# Mutations in a minibinder against a SleB domain protein

The target is the cell wall hydrolase SleB domain-containing protein from Sandarakinorhabdus.

Target sequence: MALANVTSTSPPMGGQNAAEVAAATLAQDKADDAARRQAALDPKAVNCMAKVVHHEAGNQPKKGQIAVAQVLVNRVKQGFGDHVCEVANQRGQFFRLARYKPNRKSAEWAEAVAVARAVLAGDVPDHSKGALYFRATWKPANAFFRSRTKVTRLDDHVFYR

Starting binder sequence: QFYAAYGERSPRRRRIARELYEAFADVPERLVRRMANSPSEESLERLVELRRRGVSAEELIRLFRRYVAYVVYDEDVEDPDEVFLADLEALAAR

Predicted complex (target, then binder):
Amino acid sequence: MALANVTSTSPPMGGQNAAEVAAATLAQDKADDAARRQAALDPKAVNCMAKVVHHEAGNQPKKGQIAVAQVLVNRVKQGFGDHVCEVANQRGQFFRLARYKPNRKSAEWAEAVAVARAVLAGDVPDHSKGALYFRATWKPANAFFRSRTKVTRLDDHVFYR
Amino acid sequence: QFYAAYGERSPRRRRIARELYEAFADVPERLVRRMANSPSEESLERLVELRRRGVSAEELIRLFRRYVAYVVYDEDVEDPDEVFLADLEALAAR
């Protein structure tokens, strides 16, 4: 059964059967939903998350950046705080966000913002495996990390629950 | 050059957290946990002191919520902990 829902949508060139039209309509509906999620994002949450990504994982591959961002989401879900900015600014956990002044015109900042938006919109798979903590691979695990469950490693970070 | 964040608390912060839970025993645990995790150690010590002196949990929680609002919504506040501590001192002076 075809899902057709837009009278103003032009059929694609060569869209000659019902299955092709239904697939194009579904693809457009998914794109519209993604755009709505992006437009609804809290810009304060995006900014705080981007600062953490840029500072903690700016030199990491994208999957590792996503996992670091997802730790903040996981912490909100687990009651560490009610907002990403609250969680990111907690003492002894990260750095002082208000004092961190990234070059907002850099490609690295734009990448961090894109990661933050994708994670907050829920548009990426969970690469963090539900982690609440992480450390650099070259820092030995202290007593705290030894008491936690290692859930994954992504490049230069080890993630823990 | 980047470092992983840790969940470990300093000995000072662990002590203050215990005192906070004791002083706010009549407040839902989730909210007390949030208070224990966010402000500076100096601000938390003052918060506990005021609670022990009889300042209402409601008034102190209101100031904590203002602190969170600065952290979440006002990036132009350079030091939310300075503002929070000043609010606590103003309350103490009443």

All structures and outcomes described here are computed predictions, and none comes from an experiment.

1. The first mutant combines Ser38→Asn and Asp74→Gly. In a binder loop, Ser38 only grazes the target's Glu86, Asn89, Gln90 and Arg91, while Asp74 in helix 4 brushes target Lys44. The pair is predicted to be advantageous and becomes the running best. Asn38 hydrogen-bonds to the target's Asn89 and Glu86 backbone, rests against Gln90, and bonds through its own backbone to target Arg96. Gly74 has no steady partner, and binder Tyr67 gains a hydrogen bond to target Asn89. The amide probably reaches groups that serine cannot, although this mutant does not separate the two mutations.

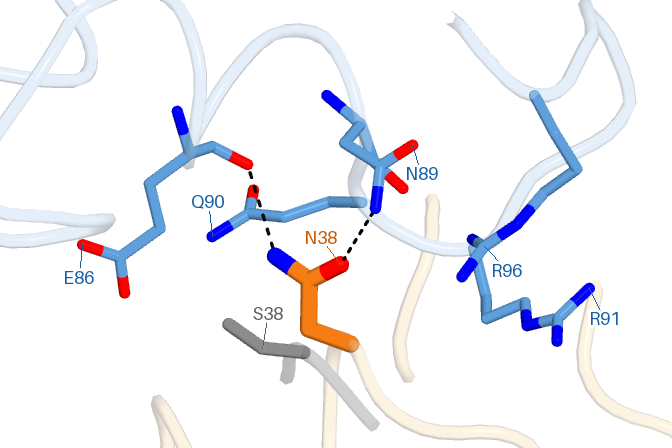
Ser38→Asn, with the old side chain in gray, the new one in orange, and target Glu86, Asn89, Gln90, Arg91 and Arg96 in blue. In every panel, a dashed line is a polar contact in that particular model; the text follows the consensus of the predictions, so the two can differ.

2. Arg34→Asn comes with Tyr73→Gln. From helix 2, Arg34 lies against target Gly81 and Asp82 and forms salt bridges with target Asp82 and Glu86; Tyr73 in helix 4 leans on target Lys44. This mutant ranks far lower and is set aside. It cannot be placed reliably on the target. Removing a positive charge from an acidic patch is a plausible cause, but losing the aromatic ring may matter too.

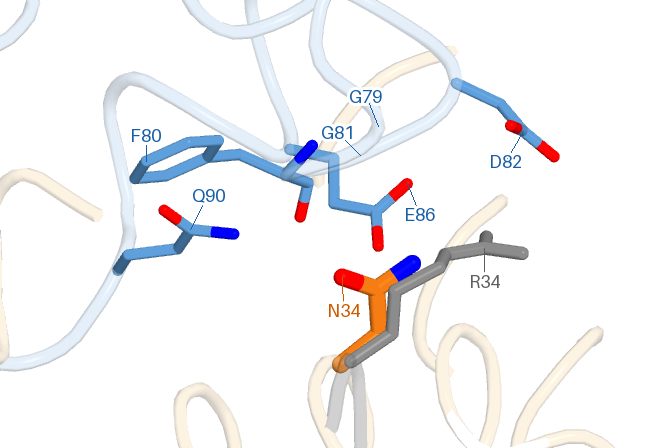
Arg34→Asn, with the mutant laid onto the earlier design's pose, beside target Gly79, Phe80, Gly81, Asp82, Glu86 and Gln90.

3. Arg9→Trp changes a binder loop residue that has no lasting contact with the target. The mutant ranks higher, so Trp9 joins the running best. The tryptophan hydrogen-bonds to the backbone of target Arg91, and binder Phe2 now settles against target Glu56. The indole likely helps by offering a hydrogen-bond donor without bringing another positive charge near Arg91.

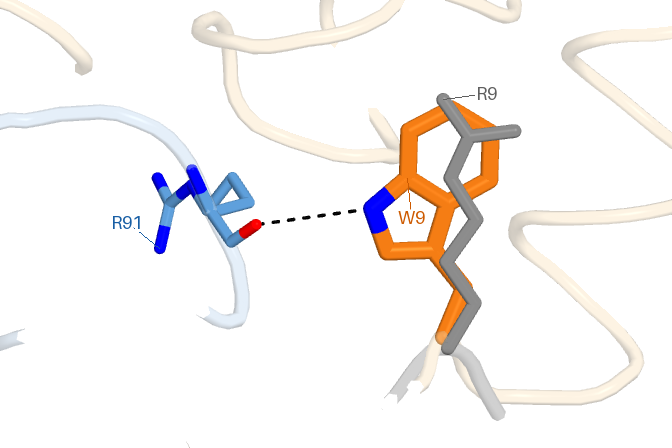
Arg9→Trp beside target Arg91.

4. Next door, Glu8→Leu replaces a glutamate that hydrogen-bonds to target Asn142. The mutation is predicted to be damaging, and Glu8 stays. Leucine only skims target Gly92 and Asn142, and binder Tyr67 loses a hydrogen bond to target Arg96. A hydrocarbon side chain cannot stand in for the carboxylate as an acceptor, which probably accounts for the drop.

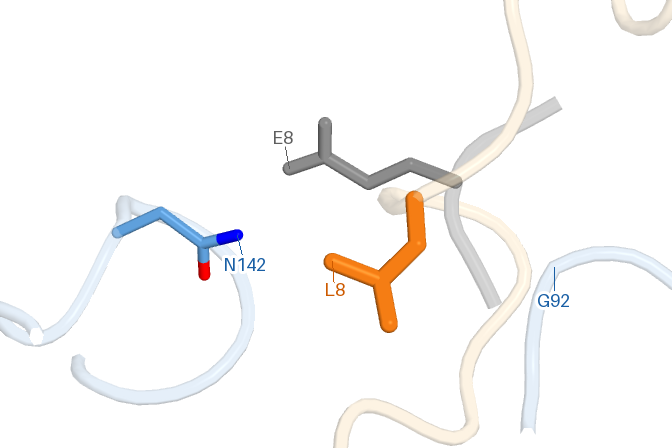
Glu8→Leu with target Gly92 and Asn142.

5. Tyr6→Gly is paired with Asn38→Ser. The loop residue Tyr6 lightly touches target Gln93 and Phe144, while Asn38 is hydrogen-bonded to target Glu86, Asn89 and Arg91. Together the mutations rank lower, and neither is kept. Ser38 makes only glancing contacts. Gly6 forms a backbone hydrogen bond to target Gln93, and binder Ala5 picks up target Arg75 and Phe134. These gains apparently fail to repay the loss of the asparagine's bonds, though the missing tyrosine could share the blame.

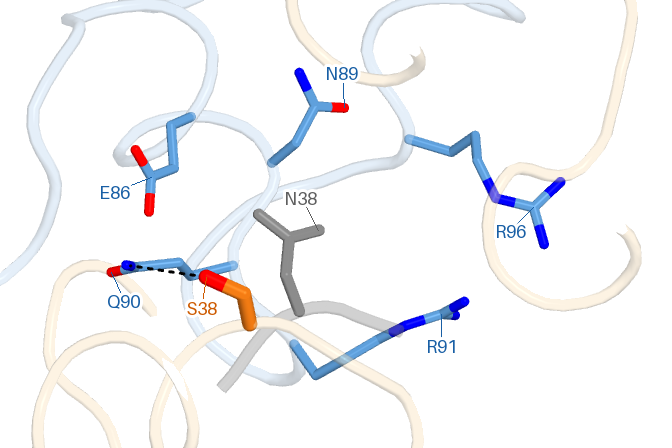
Asn38→Ser among target Glu86, Asn89, Gln90, Arg91 and Arg96.

6. Phe64→Asn alters a helix 4 residue that scarcely reaches target Glu86. It is predicted to be severely damaging, leaving the running best unchanged. Asn64 holds no steady target contact. Binder Asn38 moves its hydrogen bond with target Asn89 onto that residue's backbone, and target Arg96 loses binder Tyr67 while gaining binder Asp79. So faint a direct contact hardly explains the result; the phenyl ring may instead support the binder's own fold.

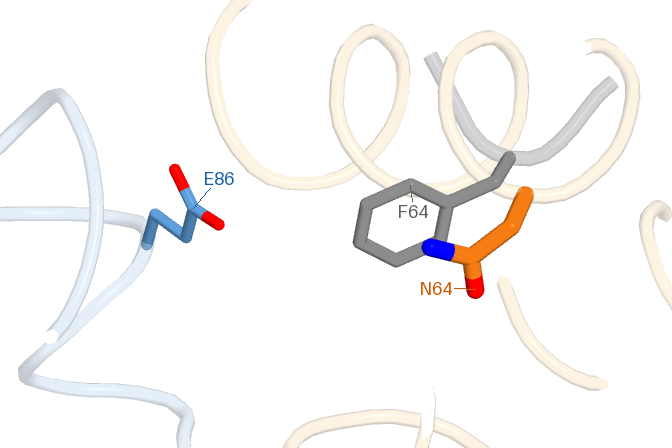
Phe64→Asn near target Glu86.

7. At the binder's N-terminus, Gln1→Asp replaces a residue in marginal contact with target Lys139. The mutant ranks higher and takes over as the running best. Asp1 has no stable partner, but the binder shifts on the target. Binder Tyr3 gains packing against target Phe80, as does binder Val72 against target Lys44. Binder Glu75 trades its salt bridge from target Lys44 to Lys51, and binder Phe2 leaves target Glu56. The benefit may lie in this new seating, though the contacts do not show how aspartate brings it about.

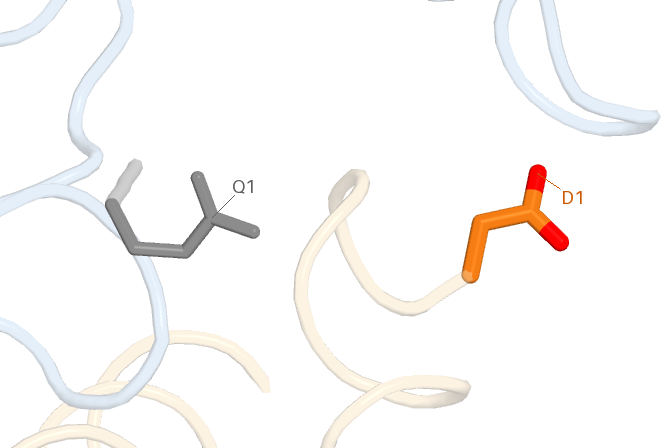
Gln1→Asp, with the old binder laid onto the new pose and no target residue close enough to draw.

8. Val72→Tyr falls in helix 4, where the valine nestles against target Lys44, His83 and Cys85. The mutation is predicted to be highly damaging and is dropped. No dependable arrangement of the complex emerges. Most likely a site that accommodates a compact, branched side chain has no room for a phenol ring.

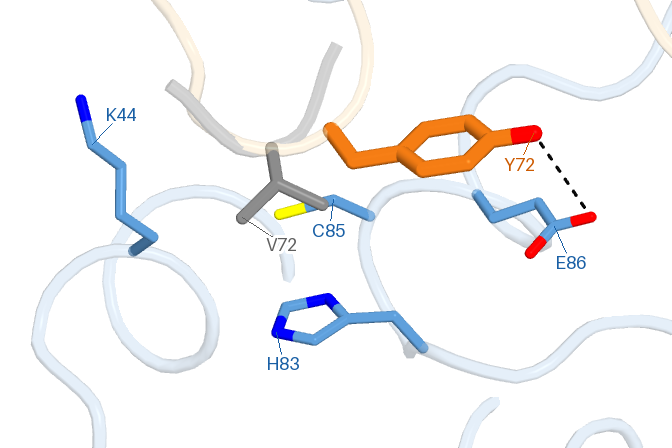
Val72→Tyr with target Lys44, His83, Cys85 and Glu86.

9. Asp79→Tyr exchanges a binder loop residue that forms a salt bridge with target Arg99. The result ranks far lower, so Asp79 remains. The binder's position becomes uncertain, and no new contacts can be read from it. Tyrosine removes a complementary charge and adds bulk, either of which could be responsible.

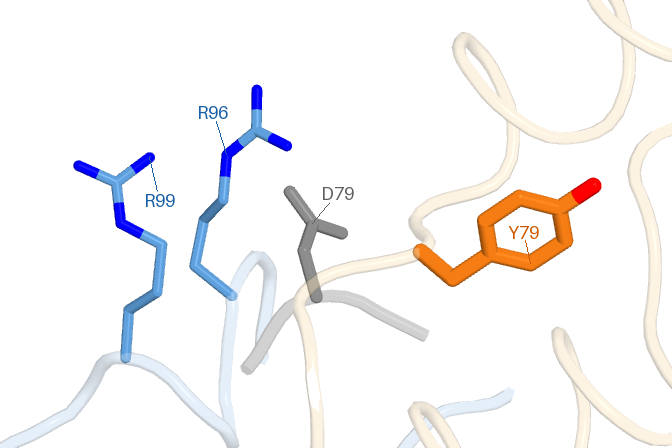
Asp79→Tyr near target Arg96 and Arg99.

10. Asn38→Phe changes the loop residue that hydrogen-bonds to target Glu86, Asn89 and Arg91 and lies against target Gln90. Predicted to be strongly damaging, it is not carried forward. The mutant has no well-defined placement. A phenyl ring cannot reproduce the amide's hydrogen bonds and is probably too large for this polar site.

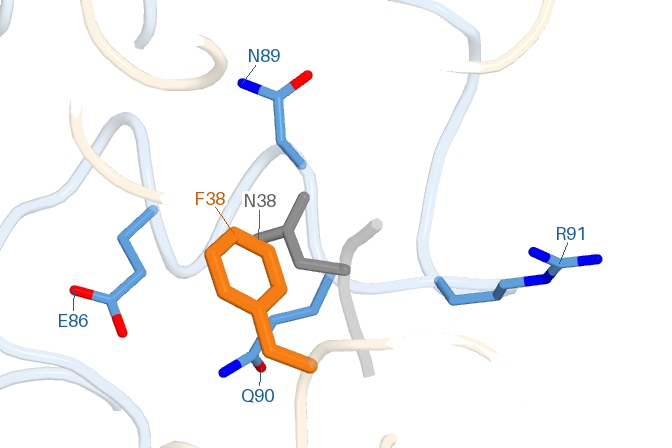
Asn38→Phe among target Glu86, Asn89, Gln90 and Arg91.

11. Glu78→Ser shortens a binder loop residue that just brushes target Ala98. The mutation is predicted to be tolerated, ranking about level, and the running best keeps Glu78. Serine touches Ala98 just as lightly, while binder Tyr6 gains packing against target Phe134 and Arg135 without evident benefit. The charge at position 78 seems to contribute little.

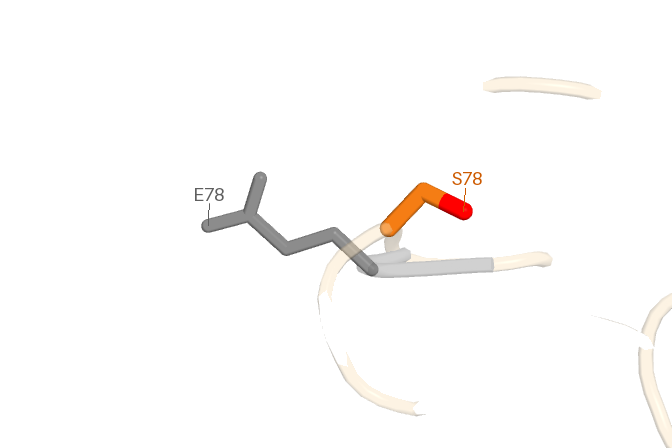
Glu78→Ser, with no target residue near enough to be drawn.

12. Asp79→Gln puts an amide in place of the carboxylate paired with target Arg99. This mutant ranks far lower and is discarded. Gln79 merely grazes target Arg96, the binder shifts, and its Asn38 loses the hydrogen bonds to target Asn89 and the Glu86 backbone, although it finds other contacts with Glu86. Since both glutamine and tyrosine fare badly here, the negative charge is probably what matters.

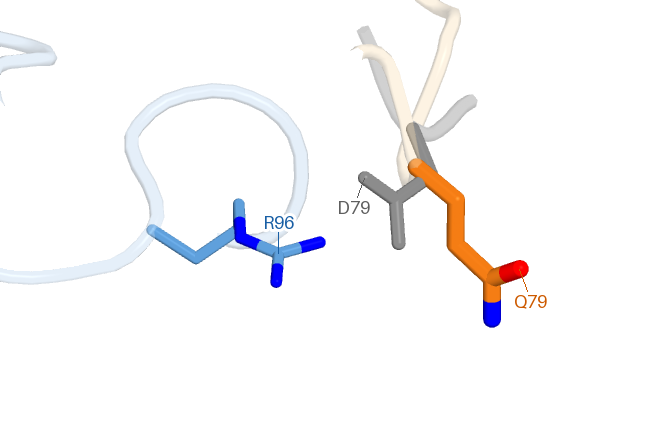
Asp79→Gln near target Arg96, with the old binder laid onto the new pose.

13. Asn37→Arg sits in helix 2, where the asparagine rests on target Gln90 and shares a backbone-to-backbone hydrogen bond with target Arg91. The mutant ranks lower, and Asn37 is retained. Arg37 preserves those contacts and also reaches target Phe80, but binder Asn38 gives up target Asn89 for a hydrogen bond to Gln90, and binder Val71 leaves target Cys85. The longer side chain seems to cost its neighbours more than it adds.

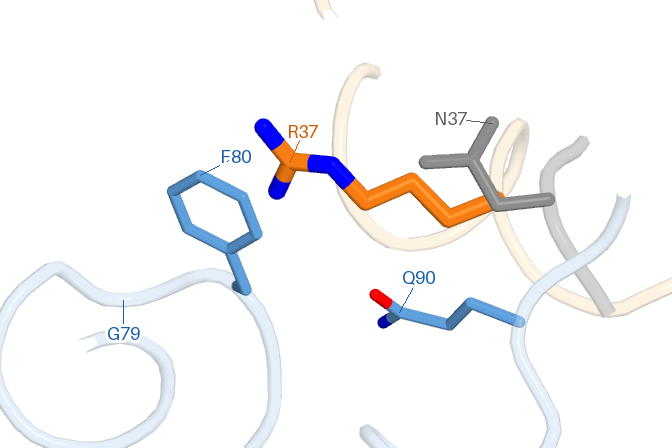
Arginine replacing Asn37, beside target Gly79, Phe80 and Gln90.

14. Ser40→Gly removes a binder loop side chain in faint contact with target Arg91. The change is predicted to be very damaging and is not adopted. The local contact is much the same, yet the binder loses Tyr3 packing against target Phe80 and Val72 packing against target Lys44, and its Glu75 swings from target Lys51 back to Lys44. Glycine may loosen the loop that carries Asn38, but the contacts at position 40 offer no explanation.

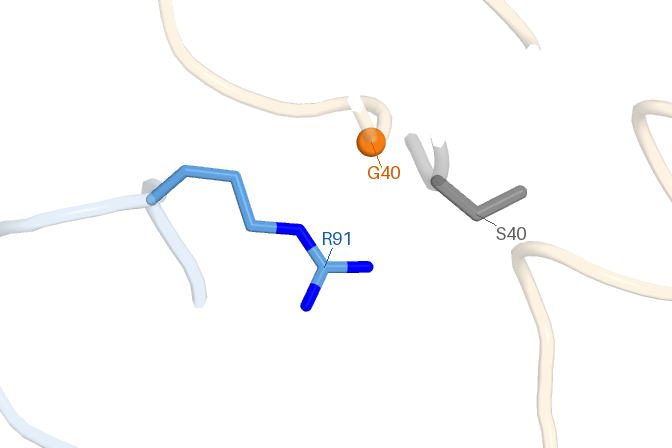
Ser40→Gly beside target Arg91.

15. Tyr3→Glu is combined with Asn38→Phe. In the binder's N-terminal loop, Tyr3 lies against target Phe80 and Gln93, while Asn38 bonds to target Glu86, Asn89 and Arg91. The double mutant ranks far lower, and the running best stands. No trustworthy binding geometry is predicted. Phe38 has the same effect alone in mutant 10, so little can be concluded about Glu3.

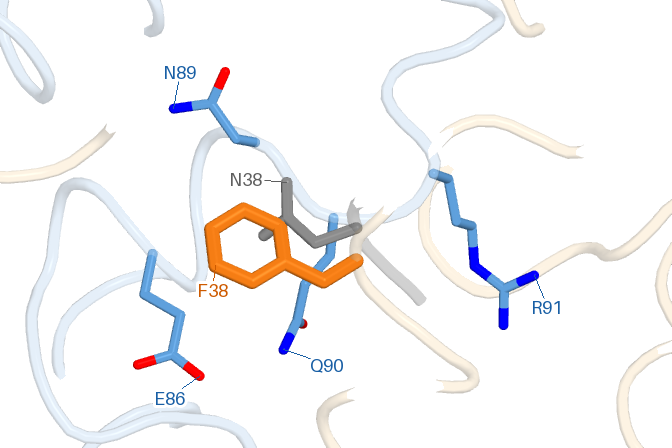
Asn38→Phe in the double mutant, with target Glu86, Asn89, Gln90 and Arg91.

16. Tyr3→Trp enlarges the ring that contacts target Phe80 and Gln93. It is predicted to be severely damaging, so Tyr3 stays. Trp3 finds no steady contact, and the binder shifts, with its Val72 coming off target Lys44 and Cys85 and its Glu75 losing target Lys51. Being aromatic is evidently not enough, perhaps because the indole does not fit where the phenol does.

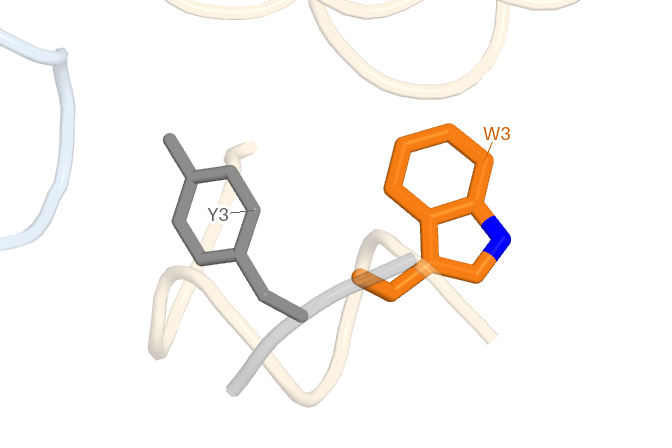
Tyr3→Trp, with the old binder laid onto the new pose and no target residue within drawing range.

17. Val72→Ala trims the helix 4 side chain lodged against target Lys44, His83 and Cys85. The mutant ranks far lower and is left behind. Ala72 reaches only His83, which binder Tyr73 now also touches, and binder Tyr3, Asn38 and Val71 lose contacts with target Phe80, Asn89 and Cys85, respectively. Taken with mutant 8, this suggests a site that alanine underfills and tyrosine overfills.

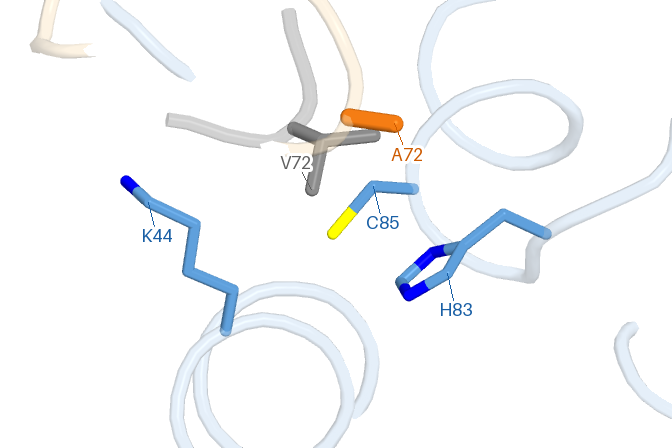
Val72→Ala with target Lys44, His83 and Cys85.

18. Asn38→Ala removes the amide that bonds to the target's Asn89 and Glu86 backbone. The mutation is predicted to be strongly damaging, and Asn38 is kept. Ala38 retains only the backbone hydrogen bond to target Arg91. The binder shifts, its Phe2 meeting target Glu56 and Phe94 while its Tyr3, Val72 and Glu75 lose contacts. Mutants with serine, phenylalanine or alanine here all rank lower, which points to a need for the amide's reach and hydrogen bonding.

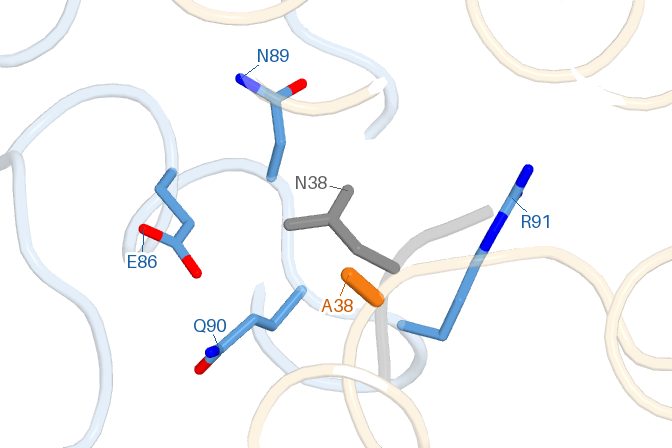
Asn38→Ala among target Glu86, Asn89, Gln90 and Arg91.

The best design overall is mutant 7, which carries Gln1→Asp, Arg9→Trp, Ser38→Asn and Asp74→Gly. It ranks far higher than the start, and its interface is predicted with confidence.

Final binder sequence: DFYAAYGEWSPRRRRIARELYEAFADVPERLVRRMANNPSEESLERLVELRRRGVSAEELIRLFRRYVAYVVYGEDVEDPDEVFLADLEALAAR

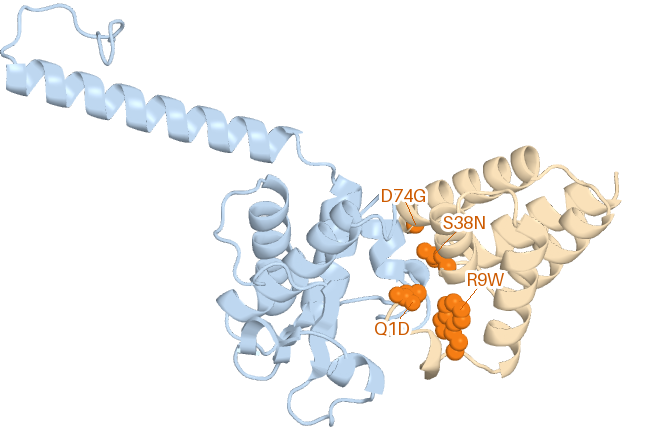
The whole final complex, with the target in pale blue, the binder in pale orange and the side chains that differ from the start as orange spheres.

Against this target, the predictions favor a binder that hydrogen-bonds along the stretch from target Glu86 to Arg91, with asparagine at binder position 38 and tryptophan at 9. They favor closely matched packing as well: valine at 72 against target Lys44, His83 and Cys85, and tyrosine at 3 against target Phe80 and Gln93. Position 79 appears to need an acid facing target Arg99. Other modelled salt bridges join binder Arg34 to target Asp82 and Glu86, binder Glu75 to target Lys51 and Arg104, and binder Asp81 to target Arg91 and Arg96, though none of these binder residues is mutated alone.

The predictions also favor keeping the binder's Glu8 and Asn37, along with Asp1, Ser40 and Phe64, which seem to act indirectly, whereas position 78 accepts serine. The changes they most disfavor include replacing the amide at 38, neutralizing 79, shrinking or enlarging 72, enlarging the ring at 3, and placing glycine at 40 or asparagine at 64.